Substitutions in a minibinder against a ferritin/DPS domain protein

The target was a ferritin/DPS domain-containing protein from Rhodospirillaceae.

Target sequence: MSKRSNQDVATALGVLLADSYILALKTQNYHWNVVGSDFVQLHQLFGDQYEALSGAVDEVAERIRALGFPAPASFGEFTDRASVKSTAGHPPARDMITALRDDHLTVAKSAYAVIKAAESASDDSSADLATGRVTEHEKAAWMLTALLG

Starting minibinder: MSLKEKIVEELKPIFEKLAEEVVEEYEKKHGKSPDPLTEEGYRARERVNQIKILYRPIKRAILAA

Modelled complex:
């Protein structure tokens, strides 16, 4: 409805974008570096999750542009906005799984913030996009939890 | 308020009630809120989200008619 309401949606989408991008890179790191007896399953799962996150990054960025705002697109901007922490290294496989699970839940919270802003702005398209992101992040968290047995 | 807008306003609480019933049924069976880290909890939360997504295009279709 208002220009300020659309700005609030774009700001919330910017946090979701930053989180999604950082998580995509973390997932790709673990896809490249995982070792152990579960290598084949984890290599494939992390690869699949990375690909899904890469698609989500583009979709979220394009939604920000559709609202008429620039999309943040530098490592500095992502680090400043994200709730997901960018970390170096490749811990043991079970710690990779735990870290990604927790990160997906963190990003789901960022997607909920988009839903809240979008509903206040009567922005059905952003609300629908973010609702789908919540479902996908919770699915990823559930699958990662299942690996921990 | 137009007839179309009145219809949409009447539908909104019905969809909210459907979503609430999914959560209430889950809580009755499991004694706690749906936990997305479990299969049944995730599926309940997914169903709630599907109901929310379903309402929005129905709203738009009615208002555009």
């Amino acid at each position: 409805m208002s220009k300020r309401s659309n700005q609030d949606v774009a700001t919330a989408l910017g946090v979701l974008l930053a989180d999604s991008y950082i998580l995509a890179l973390k997932t790709q790191n673990y896809h490249w570096n995982v070792v152990g007896s579960d290598f084949v399953q984890l290599h494939q799962l992390f690869g699949d999750q990375y690909e899904a996150l890469s698609g989500a990054v583009d979709e979220v960025a394009e939604r920000i542009r559709a609202l008429g705002f620039p999309a943040p697109a530098s490592f500095g901007e992502f680090t400043d906005r994200a709730s997901v922490k960018s970390t170096a290294g490749h811990p043991p496989a079970r710690d990779m799984i735990t870290a990604l699970r927790d990160d997906h839940l963190t990003v789901a919270k960022s997607a909920y913030a988009v839903i809240k802003a979008a509903e206040s702005a009567s922005d059905d398209s952003s609300a629908d996009l973010a609702t789908g992101r919540v479902t996908e992040h919770e699915k990823a968290a559930w699958m990662l939890t299942a690996l921990l047995g | 308020m137009s007839l179309k807008e009145k219809i949409v306003e009447e539908l909104k609480p019905i969809f909210e009630k459907l979503a609430e019933e999914v959560v209430e049924e889950y809580e009755k069976k499991h004694g706690k809120s749906p936990d997305p880290l479990t299969e049944e909890g995730y599926r309940a939360r997914e169903r709630v989200n599907q109901i929310k997504i379903l309402y929005r295009p129905i709203k738009r279709a009615i208002l555009a008619a």

The structures and binding effects here are model predictions, and experiments might show something different.

The first trial took the starting design as its template and changed K to E at position 29, P to E at 36 and R to H at 43. The variant was predicted to be the weaker binder, and it could not be placed reliably on the target. Only P36 had made a steady contact, against target E138, so an acid there may have been repelled.

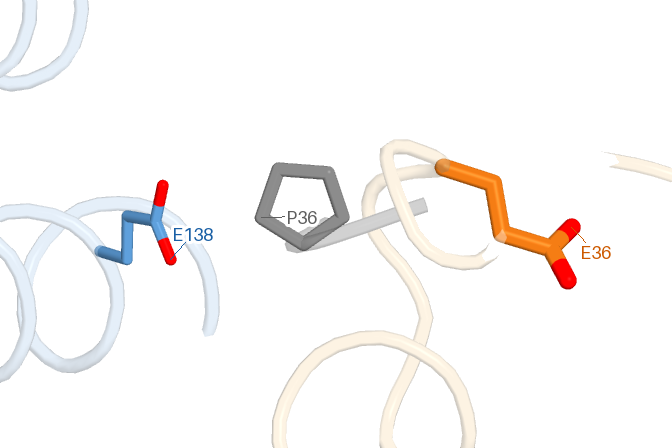
P to E at 36 near target E138, overlaid on the template's pose, with the old side chain gray, the new one orange and target residues blue. Only one of the repeated predictions is pictured each time, with dashes for its possible hydrogen bonds; the text follows the consensus of the predictions, so the two can differ.

Changing L to Y at position 37, Y to D at 42 and E to D at 46 greatly weakened predicted binding and left the pose uncertain. Binder L37 had nestled among target R101, L105, A141 and T145, while Y42 lay across T135, E138, K139 and W142, and E46 touched T135. A small acid probably could not replace the broad ring at 42.

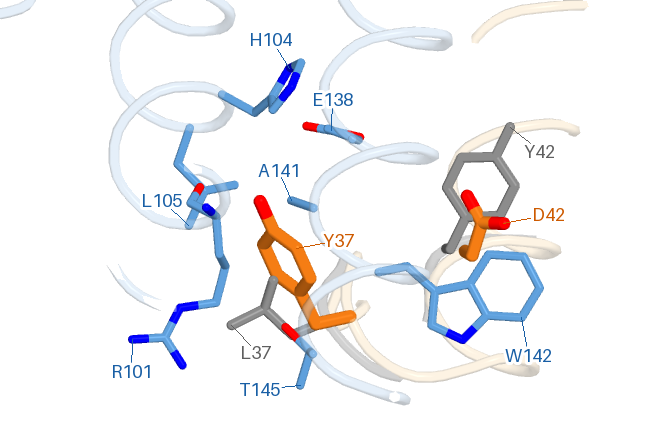
L to Y at 37 and Y to D at 42, overlaid on the template's pose, near target L105, E138 and W142.

With L to M at position 37 and R to Q at 56, modelled affinity fell, again without a dependable pose. Binder R56, on the second helix, had formed salt bridges with target E119 and D128, which neutral glutamine cannot do. Methionine also changed the shape of the loop contact at 37, so either substitution could have mattered.

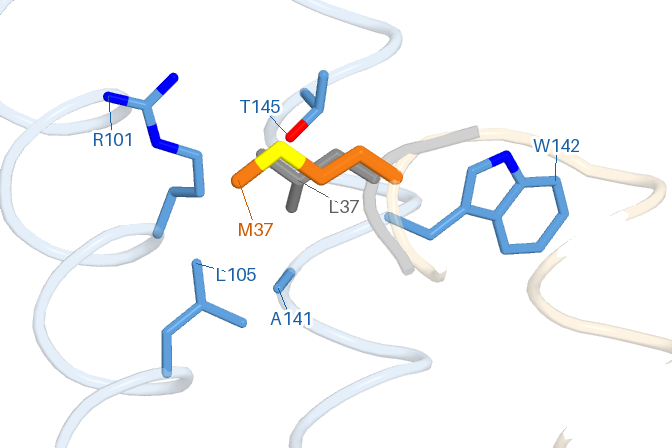
L to M at 37, with target R101, L105, A141, W142 and T145.

The variant with L to V at position 37 and E to K at 39 was predicted to be neither stronger nor weaker. Valine lost target A141 but still reached R101, L105 and T145. Lysine rested against target W142 as glutamate had, suggesting that charge mattered little there. Binder R56 gained a hydrogen bond to target T131 and lost its packing against D128.

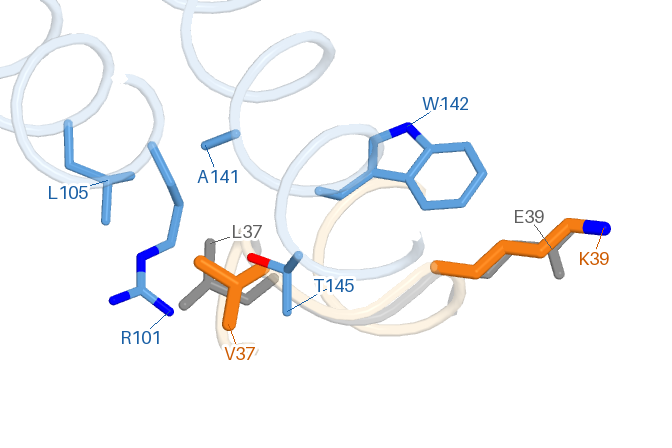
L to V at 37 and E to K at 39, with target R101, L105, W142 and T145.

Substituting T to M at position 38 and K to T at 59 left predicted binding about as it was. Methionine only grazed target W142, like the threonine before it. Binder position 59 gave up its salt bridge to target D124, which suggested that this pairing at the edge of the site was dispensable.

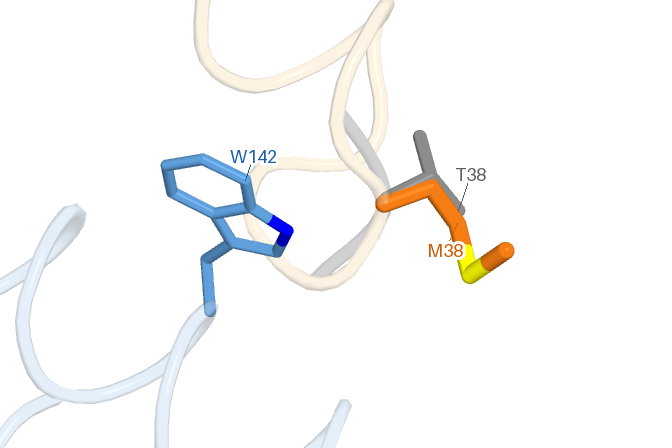
T to M at 38, beside target W142.

L to V at position 37, R to E at 56 and R to Y at 60 lowered predicted affinity, and no convincing pose emerged. The valine had been tolerated earlier, which pointed toward the lost arginines. They had paired with target E119, D124 and D128, and a glutamate facing that acidic patch was likely repelled.

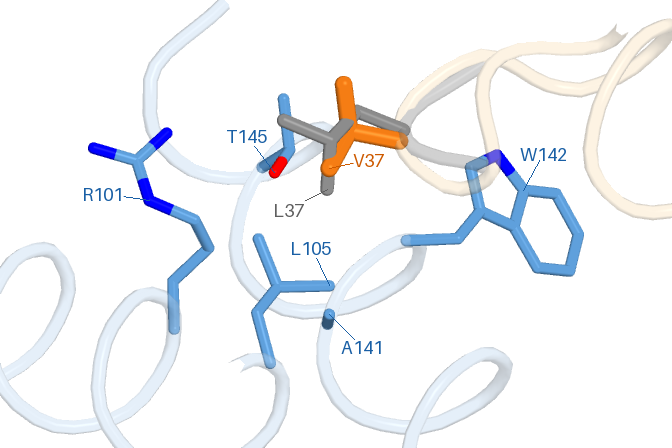
L to V at 37, with target R101, L105, A141, W142 and T145.

The next variant carried P to F at position 36, R to M at 45 and I to H at 53. It was a much weaker binder in the prediction, with no settled pose. Binder R45 had made a hydrogen bond to target Y112 and a salt bridge to E138, and methionine could replace neither. The bulky ring at 36, or the polar one where I53 had met target T131, may have added to the loss.

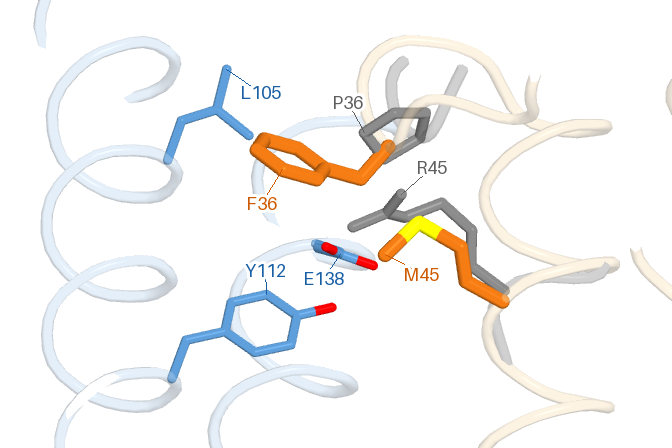
P to F at 36 and R to M at 45, overlaid on the template's pose, near target L105, Y112 and E138.

Changing R to S at position 56 and K to E at 59 made little difference to computed binding. Serine kept only a hydrogen bond to target D128, and glutamate put a like charge near target D124. The contacts did not explain this tolerance, but it showed that losing R56 was not always costly.

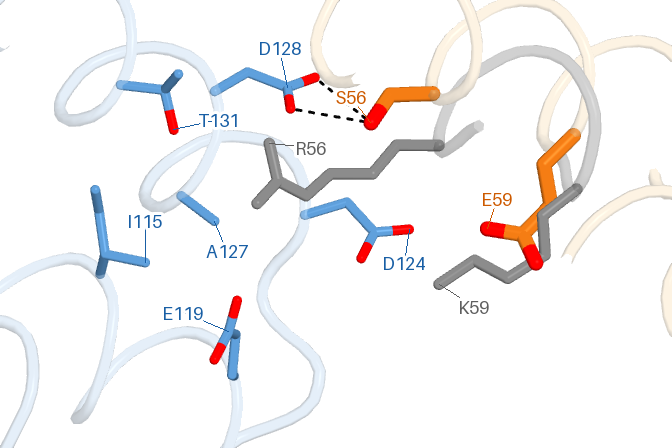
R to S at 56 and K to E at 59, with target E119, D124 and D128.

With Y to F at position 42 and I to L at 53, predicted affinity improved, and this variant became the template. Phenylalanine covered the same target residues as tyrosine, T135, E138, K139 and W142, so the hydroxyl seemed unnecessary. Leucine kept target T131 and also reached D128. Closer nonpolar packing may have helped, though neither substitution was tested alone.

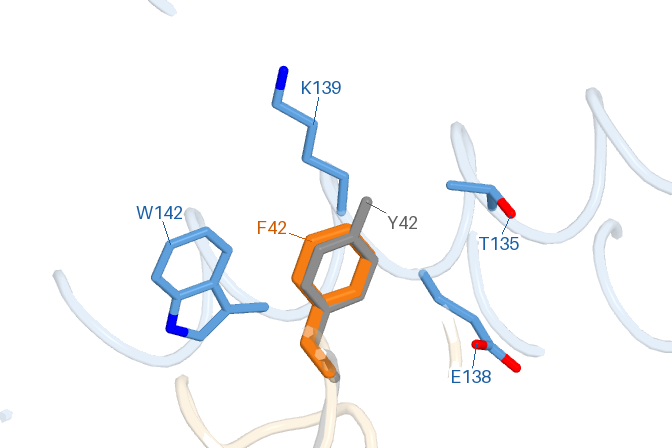
Y to F at 42, with target T135, E138, K139 and W142.

P to I at position 36, R to F at 45 and R to K at 56 gave a far weaker predicted binder with an unreliable pose. Lysine preserved the charge at 56, whereas phenylalanine removed the polar bonds from binder position 45 to target Y112 and E138. That loss was a plausible cause, as was the branched side chain at 36.

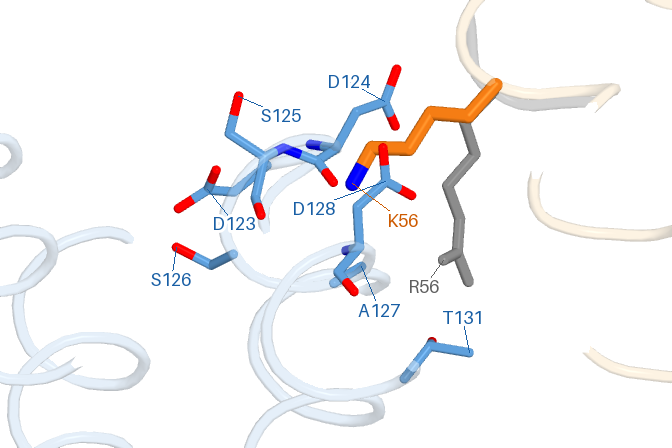
R to K at 56, overlaid on the template's pose, near target D124, A127, D128 and T131.

Substituting E to F at position 46 and L to K at 53 weakened modelled binding. Phenylalanine still touched target T135, and lysine lay against D128 and T131 without forming a salt bridge. Binder F42 lost its contact with T135, perhaps disturbed by the new ring one helical turn away.

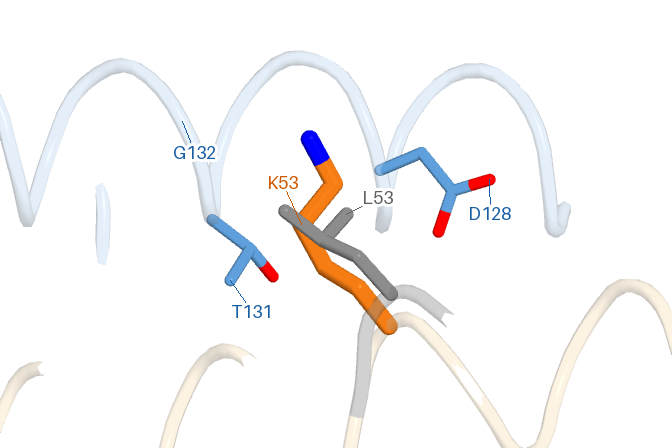
L to K at 53, with target D128, T131 and G132.

R to H at position 43 and Y to F at 55 reduced predicted affinity. Histidine leaned on target W142, which arginine had only brushed, and binder position 55 stayed clear of the target. The added contact did not account for the decline.

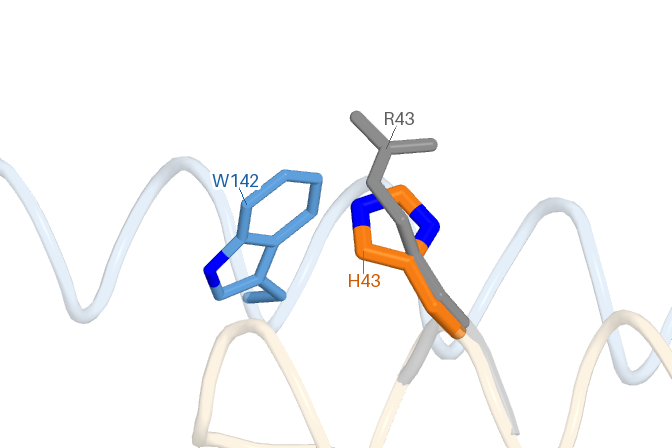
R to H at 43, beside target W142.

The variant with F to Y at position 42 and L to E at 53 was predicted to bind more weakly. The restored tyrosine made the same contacts as phenylalanine, while glutamate kept target T131 but lost D128. One acid may have been avoiding another, although the returning hydroxyl could also have contributed.

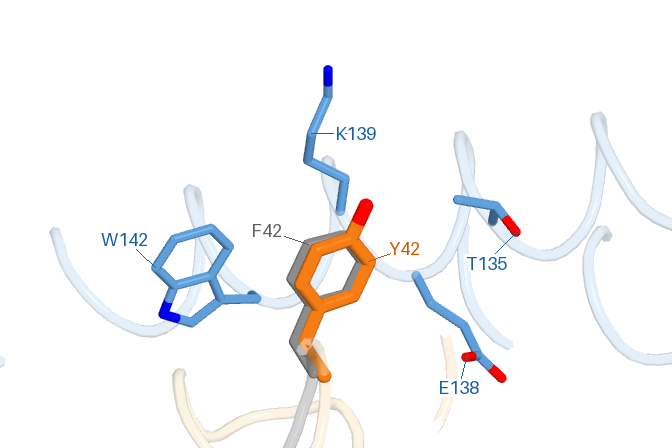
F to Y at 42, with target T135, E138, K139 and W142.

Changing P to A at position 36 and R to H at 45 left computed binding roughly unchanged. Alanine still touched target E138, and histidine hydrogen-bonded to it, though the salt bridge and the bond to Y112 were gone. Binder L37 also lost target L105 and A141, and binder E46 lost T135. A small residue at 36 and a hydrogen-bond donor at 45 apparently sufficed.

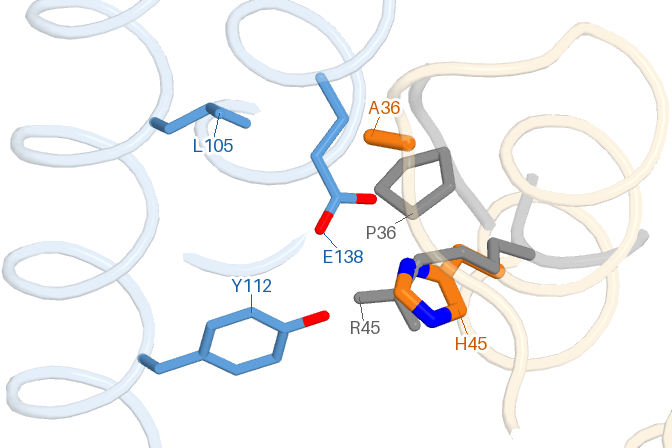
P to A at 36 and R to H at 45, with target L105, Y112 and E138.

With P to R at position 36, F to E at 42 and R to H at 45, predicted affinity dropped sharply and the pose became doubtful. The histidine had just been tolerated, so suspicion fell on the other two. Glutamate replaced the ring against target W142 with a negative charge near E138, and arginine may have been too large for the binder's loop.

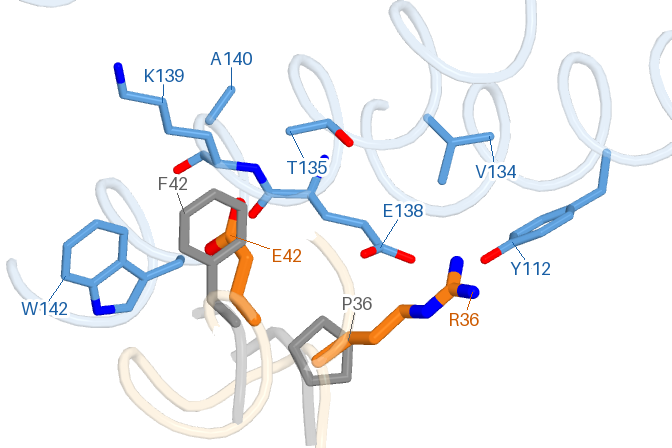
P to R at 36 and F to E at 42, overlaid on the template's pose, near target E138, K139 and W142.

N to E at position 49, L to M at 53 and R to L at 60 produced a much weaker predicted binder that could not be positioned with confidence. Binder N49 had touched target T131 and hydrogen-bonded to T135, L53 had met D128 and T131, and R60 had paired with D124 and D128. Adding an acid while removing a base probably suited this acidic surface poorly.

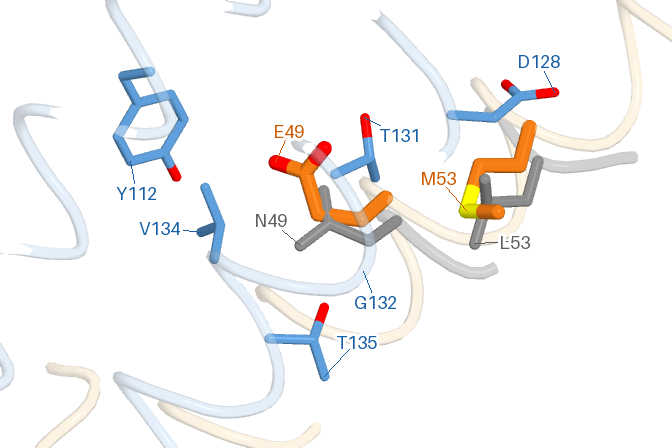
N to E at 49 and L to M at 53, with target D128, T131 and T135.

Substituting P to D at position 36 and G to A at 41 greatly weakened modelled binding and gave no trustworthy pose. As in the first trial, an acid replaced the proline next to target E138, suggesting repulsion. Binder G41 had no steady target contact, but an added methyl group could have disturbed the fold near the loop.

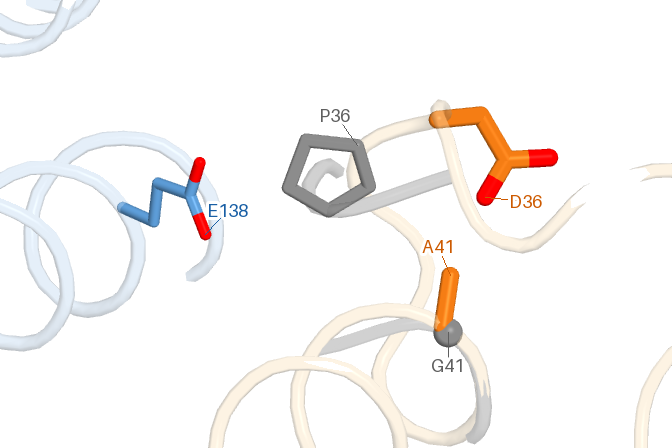
P to D at 36 and G to A at 41, overlaid on the template's pose, near target E138.

Q to K at position 50, Y to F at 55 and P to A at 57 raised predicted affinity greatly, and this variant became the template. None of the new residues steadily touched the target, and P57 had only skimmed target D128, so direct contacts did not explain the gain. Proline interrupts a helix's backbone hydrogen bonds, and alanine may have steadied the binding helix. Lysine may also have complemented the target's negative charge. The substitution at 55 had already appeared in a weaker variant, and none of the three was isolated.

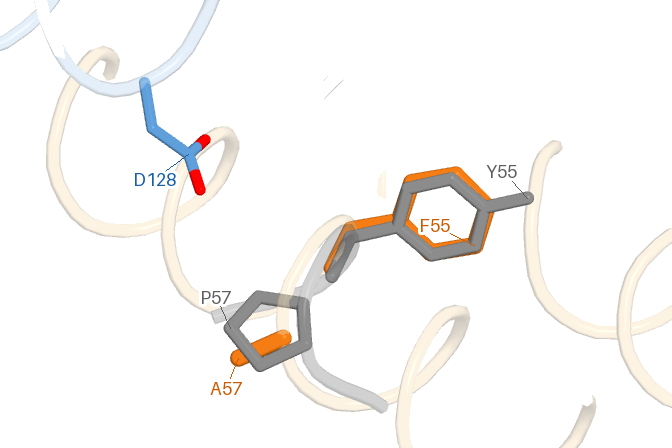
P to A at 57 and Y to F at 55, with target D128.

The variant with L to I at position 37 and F to K at 42 was predicted to be far weaker. Isoleucine kept target L105 and T145 but lost R101 and A141. Lysine retained only target W142, giving up T135, E138 and K139. Both neighbouring patches thinned at once, which probably explained the size of the loss.

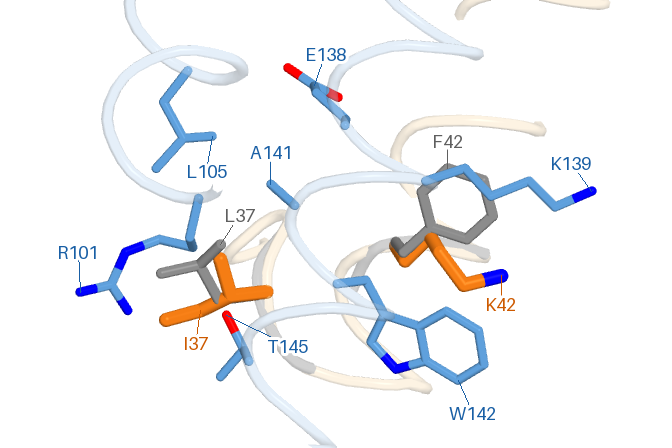
L to I at 37 and F to K at 42, with target L105, E138, K139, W142 and T145.

The best design overall carried Y to F at position 42, Q to K at 50, I to L at 53, Y to F at 55 and P to A at 57. It was predicted to bind far better than the starting design, with a confidently modelled interface.

Final minibinder: MSLKEKIVEELKPIFEKLAEEVVEEYEKKHGKSPDPLTEEGFRARERVNKIKLLFRAIKRAILAA

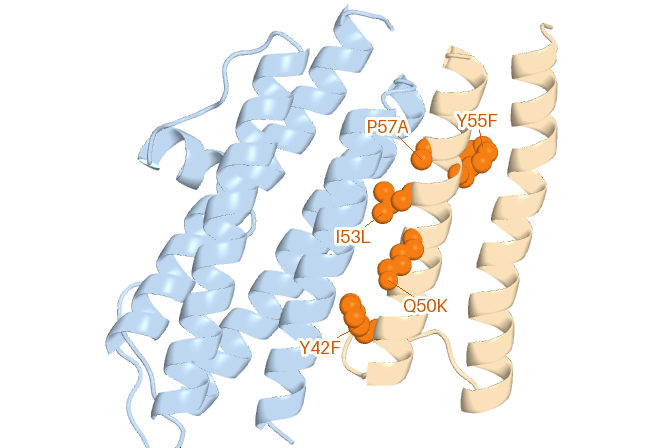
The final complex, with the target pale blue, the binder pale orange and the side chains that differ from the start as orange spheres.

For this target, the predictions favored an aromatic ring at binder position 42, against target W142 and its neighbours, and an aliphatic residue at 37, against R101, L105 and T145. Phenylalanine and leucine filled these roles in the best design, and valine was tolerated at 37. They also favored proline or alanine at 36, a hydrogen-bond donor at 45 facing target E138, and leucine at 53 beside D128 and T131, with N49 kept bonded to T135.

Binder R56, K59 and R60 complemented the target's acidic E119, D124 and D128, although 56 and 59 allowed some change. The largest predicted gain came with K50, F55 and A57 together, suggesting that residues outside direct contact mattered too. Though the evidence came from combined substitutions, the predictions argued against charges at 42 or 53, acidic or bulky residues at 36, nonpolar residues at 45, and removing both arginines at 56 and 60.